Researcher: Which surface of the target does this binder cover? The target is a conserved protein of the DIM6/NTAB family from Terriglobus, and the binder is a 66-residue minibinder.
Target sequence: MTRDNAESVESAELRRSFVSAMRHLIATITIITSGDAGGRVGMVATAVMSVSADPPSLAVGVNREAGVWQAMQDTGRFSVNLLATRHTSLVHPFSGQLQGEERFRLGEWHTHATQTPYLADAVVTLFCRVDGALDYGTHTLFVGAVDDVRLSAEANEPLLWRNGSFANAVPLV
Starting binder sequence: SMKEEIEKKIEEILKENGFDTKESKELFKDLVFNGKDLKQSKEFWQQQGLDEDAEKLKELQKEVKQ

Folding the sequences together gives this model.
Amino acid sequence: MTRDNAESVESAELRRSFVSAMRHLIATITIITSGDAGGRVGMVATAVMSVSADPPSLAVGVNREAGVWQAMQDTGRFSVNLLATRHTSLVHPFSGQLQGEERFRLGEWHTHATQTPYLADAVVTLFCRVDGALDYGTHTLFVGAVDDVRLSAEANEPLLWRNGSFANAVPLV
Amino acid sequence: SMKEEIEKKIEEILKENGFDTKESKELFKDLVFNGKDLKQSKEFWQQQGLDEDAEKLKELQKEVKQ
Repeated sequence: MTRDNAESVESAELRRSFVSAMRHLIATITIITSGDAGGRVGMVATAVMSVSADPPSLAVGVNREAGVWQAMQDTGRFSVNLLATRHTSLVHPFSGQLQGEERFRLGEWHTHATQTPYLADAVVTLFCRVDGALDYGTHTLFVGAVDDVRLSAEANEPLLWRNGSFANAVPLV
Repeated sequence: SMKEEIEKKIEEILKENGFDTKESKELFKDLVFNGKDLKQSKEFWQQQGLDEDAEKLKELQKEVKQ
């Protein structure tokens, strides 16, 4: 057995273990959106994290092959739309079942002053300027400086992704 | 049928990785049979640990389109 074969097997096993472990890190399902005069783009994502409140900032992990990646590079702007449990029908289209503008026919999408689309009835929309980027592996970690926030006036149950399934949150008693 | 065979292959791939939930099965079947932008689905597949199996799923999509 060569060193290359052993590393390939170990790398594959580590990758499976990593993914298995990350299934315990529950995430809100989001749609990251961006765009310019050439059109609107968006993709489902769960790799979103708060960075700081001073300044208001977050980070998103984006595959460099995604259309959103290119739009974020080109425009320097994006929006993060936290989905509610009523938005499950958006998951397939924005995961790749549809493409381009077709996906924006589902859901109520408006245009922010920054030209990014936003989901009008999202739990929260965070409007971001790209303020940093770090390439790692297949992804770029974008740091977003948040310069506008929309909170839904409606009572919303966040749509969670837990161990391969949709979930909602139940408060502890 | 060919559709049923492909669906079984998708389910086997998902089961081997512990992702044989209803939502995961329906999502990946939809992406294989109807997906128009696999670059977007690659991001989701990587988050689910299906990188190596993503190539198998892409091969199944090619079979569906033939």

Modeller: It covers a patch built from helices, strands and loops. The helices supply Arg15, Val19, Arg23, His92, Glu102 and Arg103, the strands Met43, Val44, Asn63, Trp161, Ser165 and Phe166, and the loops Glu65, Gly96, Gln97 and Gly164. So the patch mixes charge, aromatic surface and exposed backbone. The binder's second and third helices, and the loop between them, cover much of it. The structures and binding effects discussed here are plausible, but all are computed and none is measured.

Researcher: Start with the loop between those helices. True or false: the D37E variant binds the target less tightly than the running best does, which for now is the starting design.

Modeller: True; it is predicted to bind far less tightly, so the running best keeps Asp37. That aspartate pairs backbone to backbone with the target's Gly96, rests against it, and forms a salt bridge with the target's Arg103. With Glu37 the model settles on no trustworthy placement, so there are no new contacts to read. Glutamate keeps the charge but is longer, and the likely problem is that this tight spot has no room for the extra length.

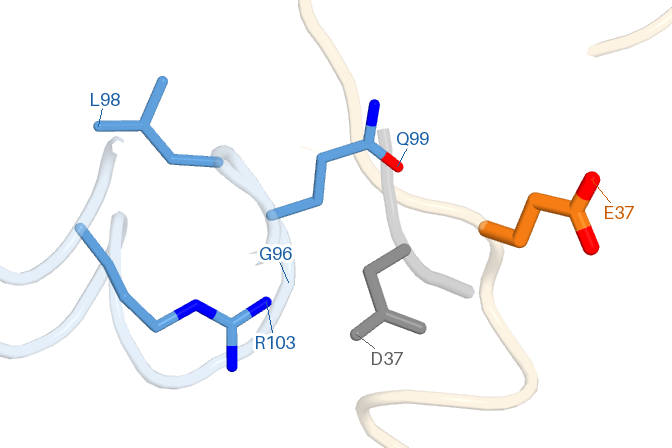
Close-up of D37E, with the old side chain in gray, the new one in orange and the target's Gly96, Leu98, Gln99 and Arg103 in blue. These views use one predicted model apiece and draw its polar contacts as dashes; the description keeps to bonds found in a majority of the models.

Researcher: Now the reverse change in length, on the binder's second helix. Evaluate the effect of E23D on the affinity of the binder for the target.

Modeller: Predicted affinity increases by a large margin, and Asp23 joins the running best. Glu23 lies against the target's Trp161, Ser165 and Phe166 and hydrogen-bonds to Ser165. Asp23 gives up Trp161, stays against Ser165 and Phe166, and its side chain bonds to the backbone of Phe166 instead. Elsewhere, the binder's Gln47 gains a bond to the backbone of Val44, while its Glu43 loses contact with Met43 and His139. The shorter acid probably suits this spot better, with the same charge on a smaller side chain.

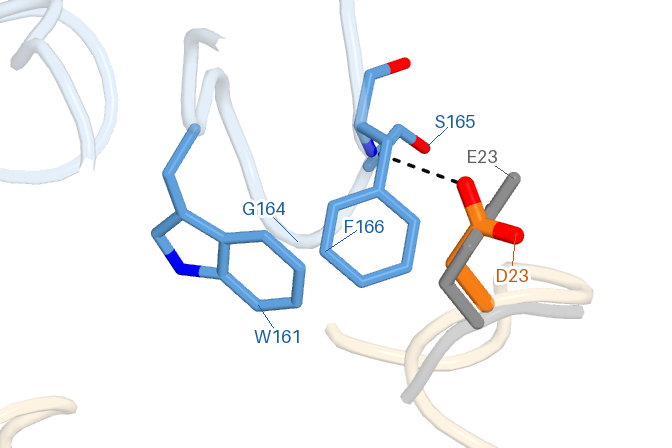
Close-up of E23D, with the target's Trp161, Gly164, Ser165 and Phe166.

Researcher: Next, a position on the fourth helix. Does K58L sacrifice binding strength?

Modeller: No, predicted strength improves, and Leu58 is carried forward alongside Asp23. The contacts don't explain why: neither Lys58 nor Leu58 holds any steady contact with the target. The one recorded change at the interface is that the binder's Glu43 again rests against Met43, which seems a thin basis for the gain.

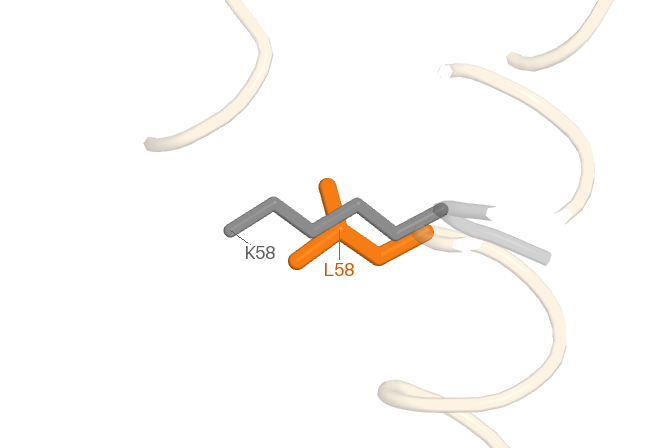
Close-up of K58L, where no target residue is close enough to be drawn.

Researcher: Staying on the fourth helix, if the binder carried E52Q, would its binding to the target get stronger?

Modeller: No, binding is expected to stay about the same, and the running best keeps Glu52. Glu52 forms a salt bridge with the target's Arg15. Gln52 has no charge to do that, but it still lies against the same arginine. The salt bridge apparently adds little here that a neutral side chain of similar size can't replace.

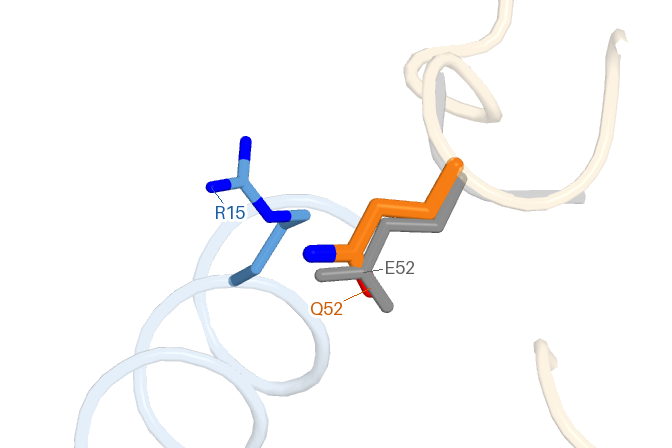
Close-up of E52Q, with the target's Arg15.

Researcher: Back to the second helix. True or false: the D30P variant binds less tightly than the running best.

Modeller: True; the predicted loss is large, and Asp30 stays. In the running best, Asp30 hydrogen-bonds to the target's His92 and Gln97 and lies against both. Pro30 leaves the model without a reliable pose. Proline has no acid group to make those bonds, and it tends to disturb a helix, so the swap probably costs both contact and shape.

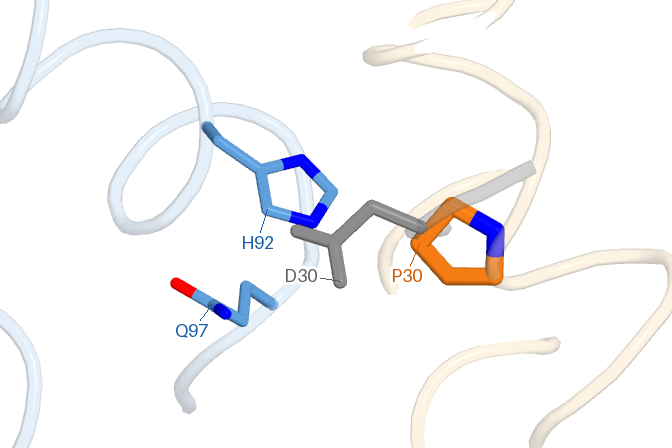
Close-up of D30P, with the target's His92 and Gln97.

Researcher: On the third helix, evaluate the effect of Q47R on affinity.

Modeller: Predicted affinity decreases, so Gln47 remains. Its side chain hydrogen-bonds to the target's backbone at both Val44 and Thr46. Arg47 keeps only the bond at Val44, and the binder's Asp30 loses its bond to Gln97. The longer, charged arginine seems a poorer match for this stretch of backbone than the compact, neutral amide.

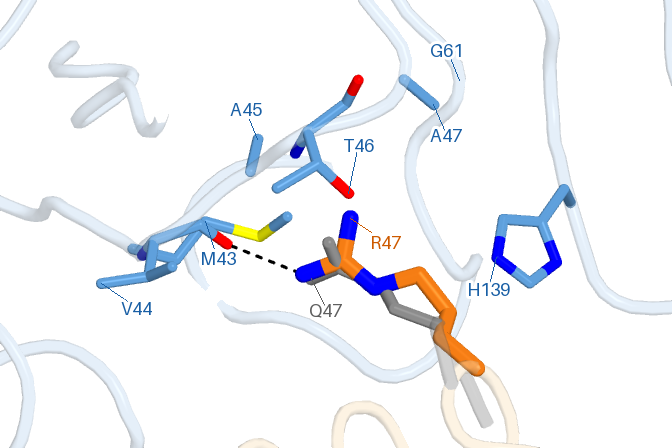
Close-up of Q47R, with the target's Met43, Val44, Ala45, Thr46, Ala47, Gly61 and His139.

Researcher: Does the same kind of swap earlier in that helix, Q40R, sacrifice binding strength?

Modeller: Yes, some strength is predicted to be lost, and the running best keeps Gln40. Gln40 bonds through its side chain to the backbone of Gly42 and nestles against Met43, Ser95 and Gly96. Arg40 makes only slight contact with Met43, Glu65, Ala66 and Gly67. Around it, the binder's Ser41 gains contacts with Ser95 and Arg103, and Gln47 touches Thr46 but loses its bond to Val44, while Asp37 no longer rests on Gly96. Arginine is probably too bulky to settle where glutamine does.

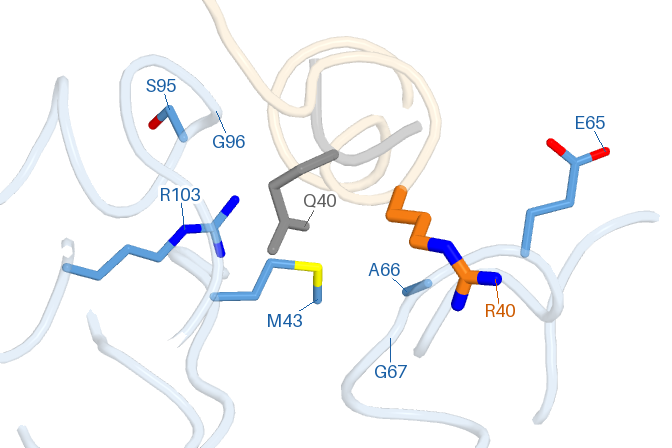
Close-up of Q40R, with the target's Met43, Glu65, Ala66, Gly67, Ser95, Gly96 and Arg103.

Researcher: Leu27 sits on the second helix. If the binder carried L27R, would its binding get stronger?

Modeller: No, it is expected to weaken severely, and Leu27 stays. Leu27 lies against the target's His92. With Arg27, the model can't place the binder with any confidence. The swap puts a charge where a nonpolar side chain was, and that is the likeliest source of trouble.

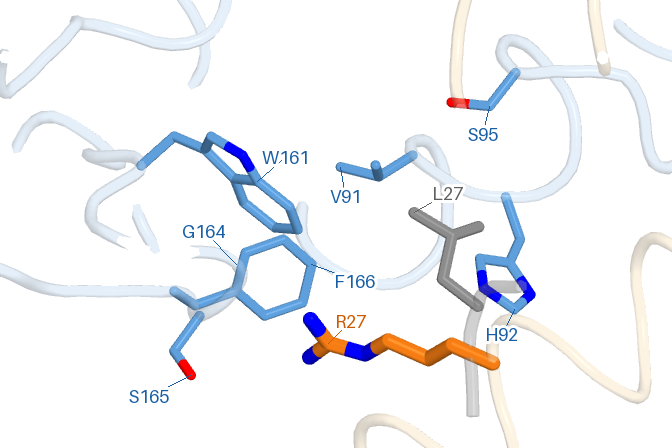
Close-up of L27R, with the target's Val91, His92, Ser95, Trp161, Gly164, Ser165 and Phe166.

Researcher: In the loop before the fourth helix, true or false: the G49A variant binds less tightly than the running best.

Modeller: True, and by a large predicted margin, so Gly49 is kept. Gly49 has only a glancing contact with the target's Val19. Ala49 actually touches more, reaching Phe18 and Val19, but the salt bridge between the binder's Lys42 and the target's Glu65 disappears. More contact doesn't mean a better fit: glycine allows loop shapes that alanine resists, and this loop may depend on one.

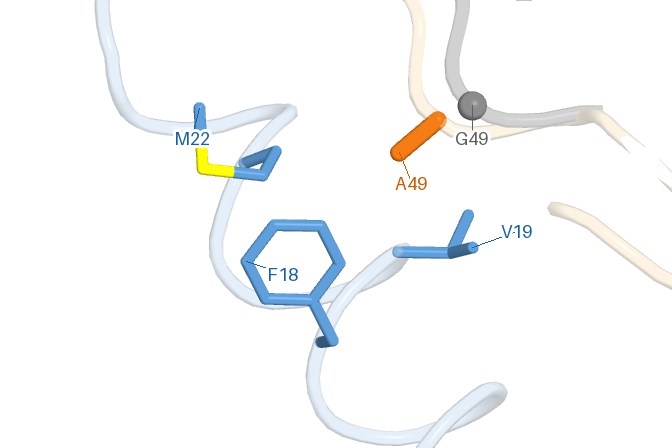
Close-up of G49A, with the target's Phe18, Val19 and Met22.

Researcher: Position 23 again, now starting from aspartate. Evaluate the effect of D23L on affinity.

Modeller: Predicted affinity decreases sharply, and Asp23 holds its place. Asp23 touches Ser165 and Phe166 and bonds to the backbone of Phe166. Leu23 yields no dependable pose. Leucine can't form that hydrogen bond, which suggests the position needs a polar, acidic group and not merely something that fills space.

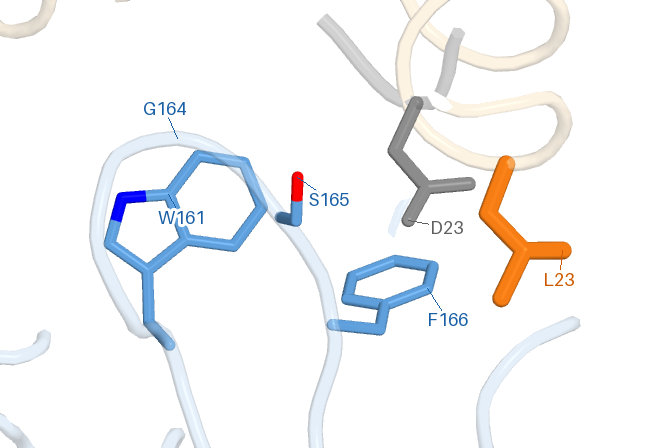
Close-up of D23L, with the target's Trp161, Gly164, Ser165 and Phe166.

Researcher: On the third helix, does F44M sacrifice binding strength?

Modeller: No, strength is predicted to be preserved, though with no gain to carry forward, so Phe44 stays. In the running best Phe44 lies against the target's Ser95, and Met44 does the same. Nearby, the binder's Phe19 picks up Val19 and lets go of Gly164. Both side chains are large and nonpolar, which may be all this position asks for.

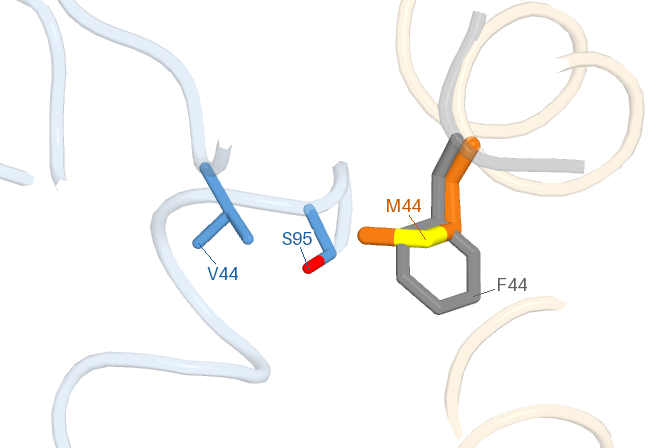
Close-up of F44M, with the target's Val44 and Ser95.

Researcher: Return to position 27 with a small side chain. If the binder carried L27A, would its binding get stronger?

Modeller: No, a severe weakening is predicted instead, and Leu27 remains. Once more the contact with His92 is replaced by no pose worth trusting. Alanine is nonpolar but much smaller, so it probably leaves a gap. Set beside the arginine variant, this suggests the site needs both bulk and a nonpolar surface.

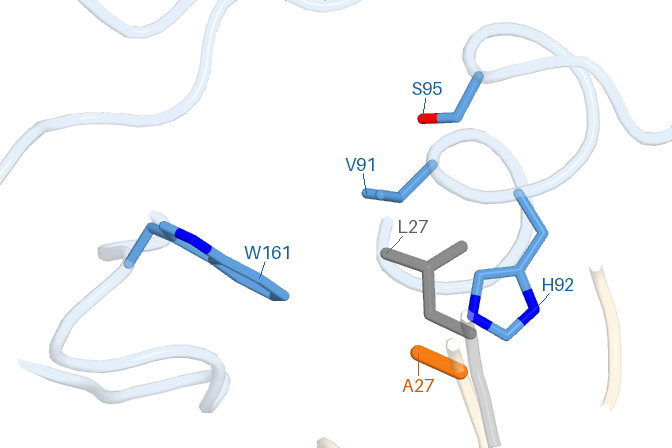
Close-up of L27A, with the target's Val91, His92, Ser95 and Trp161.

Researcher: Phe19 lies in the loop before the second helix. True or false: the F19N variant binds less tightly than the running best.

Modeller: True; it is predicted to bind less tightly, and Phe19 is retained. Phe19 rests on the target's Arg23 and Gly164. Asn19 stays against Arg23 and adds a hydrogen bond to it, but loses Gly164. Farther off, the binder's Gln48 gains contact with Trp161, while Asp30 loses its bond to Gln97 and Gln47 loses both of its backbone bonds. One new polar contact apparently doesn't repay the loss of a large nonpolar side chain.

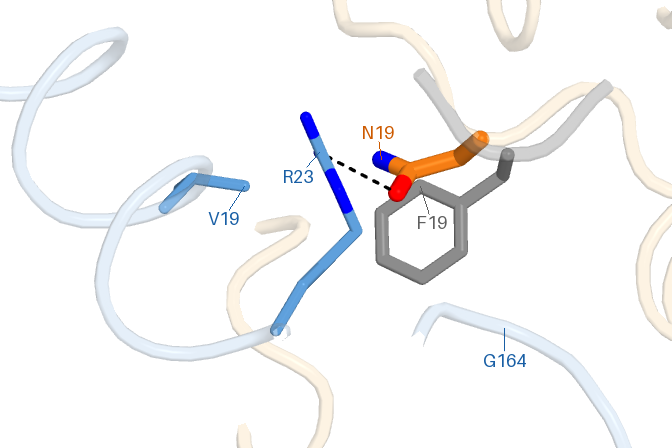
Close-up of F19N, with the target's Val19, Arg23 and Gly164.

Researcher: At the start of the second helix, evaluate the effect of S24P on affinity.

Modeller: Predicted affinity falls steeply, so Ser24 stays. Ser24 holds the target's Gly164 twice, once backbone to backbone and once from its side chain to the glycine's backbone. For Pro24 the model finds no convincing placement. Proline has no hydroxyl, so the side-chain bond at least can't form, and that probably contributes to the loss.

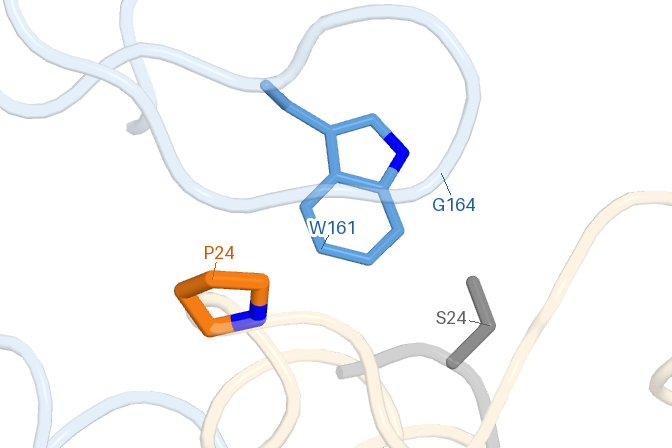
Close-up of S24P, with the target's Trp161 and Gly164.

Researcher: On the third helix, does E43V sacrifice binding strength?

Modeller: No, predicted strength improves, and Val43 joins Asp23 and Leu58 in the running best. Glu43 lies against the target's Met43 and Asn63. Val43 keeps Asn63, leaves Met43, and reaches Glu65 and Ala66. The gain comes even though two side-chain bonds to the target's backbone are lost, Gln40 to Gly42 and Gln47 to Thr46. A plausible reason is charge: valine puts no negative group near the target's own Glu65.

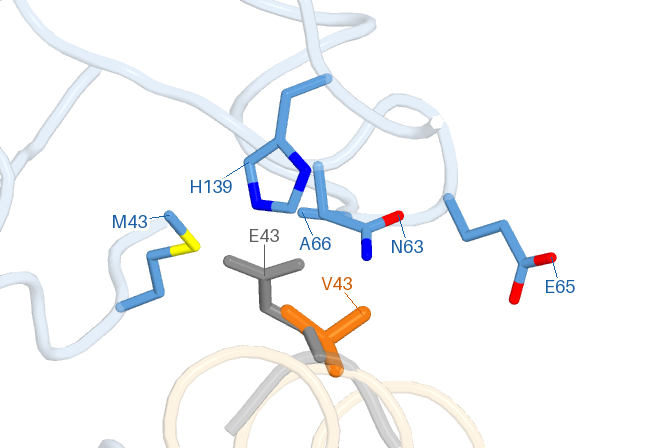
Close-up of E43V, with the target's Met43, Asn63, Glu65, Ala66 and His139.

Researcher: Position 19 once more. If the binder carried F19L, would its binding get stronger?

Modeller: No, it is expected to stay about the same, and Phe19 is kept. Leu19 still rests on Arg23 but no longer touches Gly164. Meanwhile the binder's Gln48 gains a bond from its backbone to Arg23 and a contact with Trp161. Leucine, unlike asparagine, is still nonpolar and fairly large, which may be why little changes.

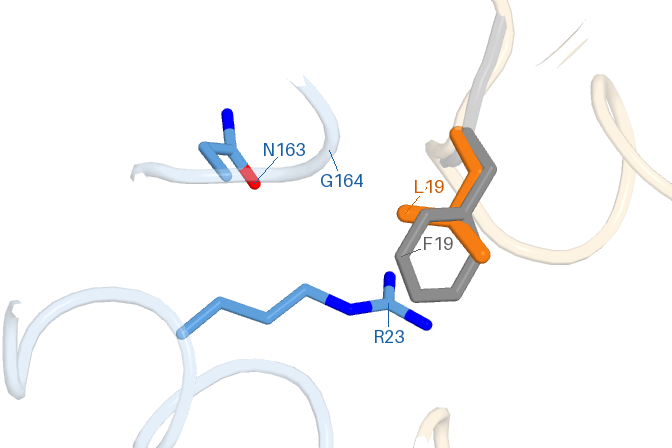
Close-up of F19L, with the target's Arg23, Asn163 and Gly164.

Researcher: And its neighbor in the loop: true or false, the G18D variant binds less tightly than the running best.

Modeller: False; predicted binding is roughly equal, and Gly18 stays. Both Gly18 and Asp18 only graze the target's Arg23 and Asn163. A negative charge near an arginine might be expected to help, but the contact is probably too slight for it to matter.

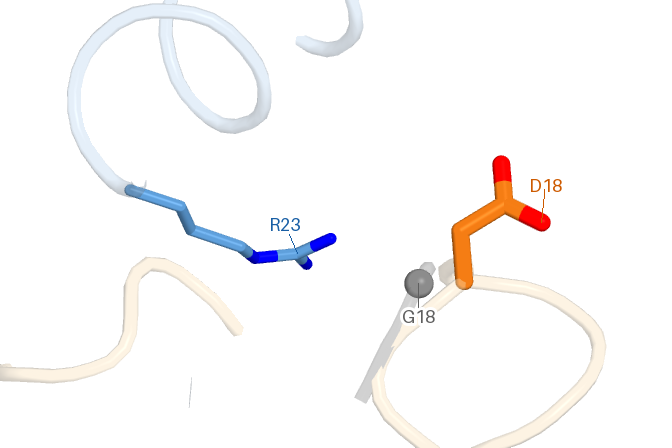
Close-up of G18D, with the target's Arg23.

Researcher: Where does that leave the overall best design?

Modeller: It is the starting binder with three swaps, E23D, K58L and E43V, and it is predicted to bind far more tightly than the start.
Final binder sequence: SMKEEIEKKIEEILKENGFDTKDSKELFKDLVFNGKDLKQSKVFWQQQGLDEDAEKLLELQKEVKQ

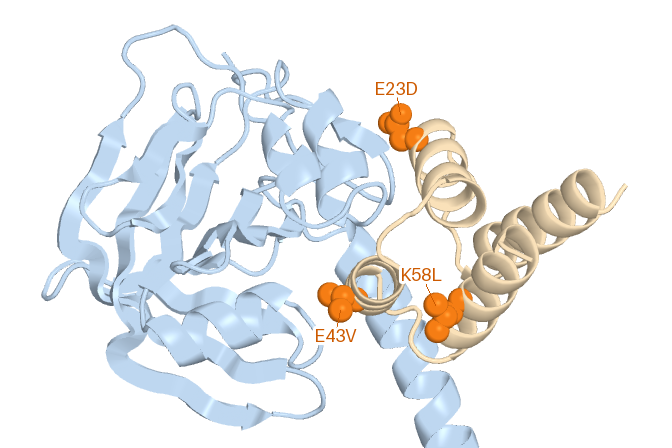
The whole final complex, with the target in pale blue, the binder in pale orange and the side chains that differ from the start, at positions 23, 43 and 58, as orange spheres.

Researcher: So what does this target want from a binder?

Modeller: The predictions favor a second helix that is matched closely to the target. Position 23 wants a short acid for the Ser165 and Phe166 edge: glutamate is weaker there and leucine far worse. Position 27 wants a bulky nonpolar side chain against His92, since neither arginine nor alanine serves. Ser24 and Asp30 hold Gly164, and His92 with Gln97. Only proline is tried at either, so the clear lesson is to keep proline out.

In the loop that follows, Asp37 meets Gly96 and Arg103, and even glutamate is a poor substitute. On the third helix, Gln40 and Gln47 favor a neutral amide over arginine, while position 43 prefers valine to glutamate near Glu65. Positions 19 and 44 accept other fairly large nonpolar side chains, but asparagine at 19 costs strength. Gly49 should stay glycine, at least in preference to alanine, even though it hardly meets the target.

Some positions are forgiving: 18 tolerates aspartate and 52 tolerates glutamine. Leu58 helps for reasons the contacts don't show. The broader lesson is that counting contacts isn't enough, because the size, charge and shape of each side chain have to suit its own spot.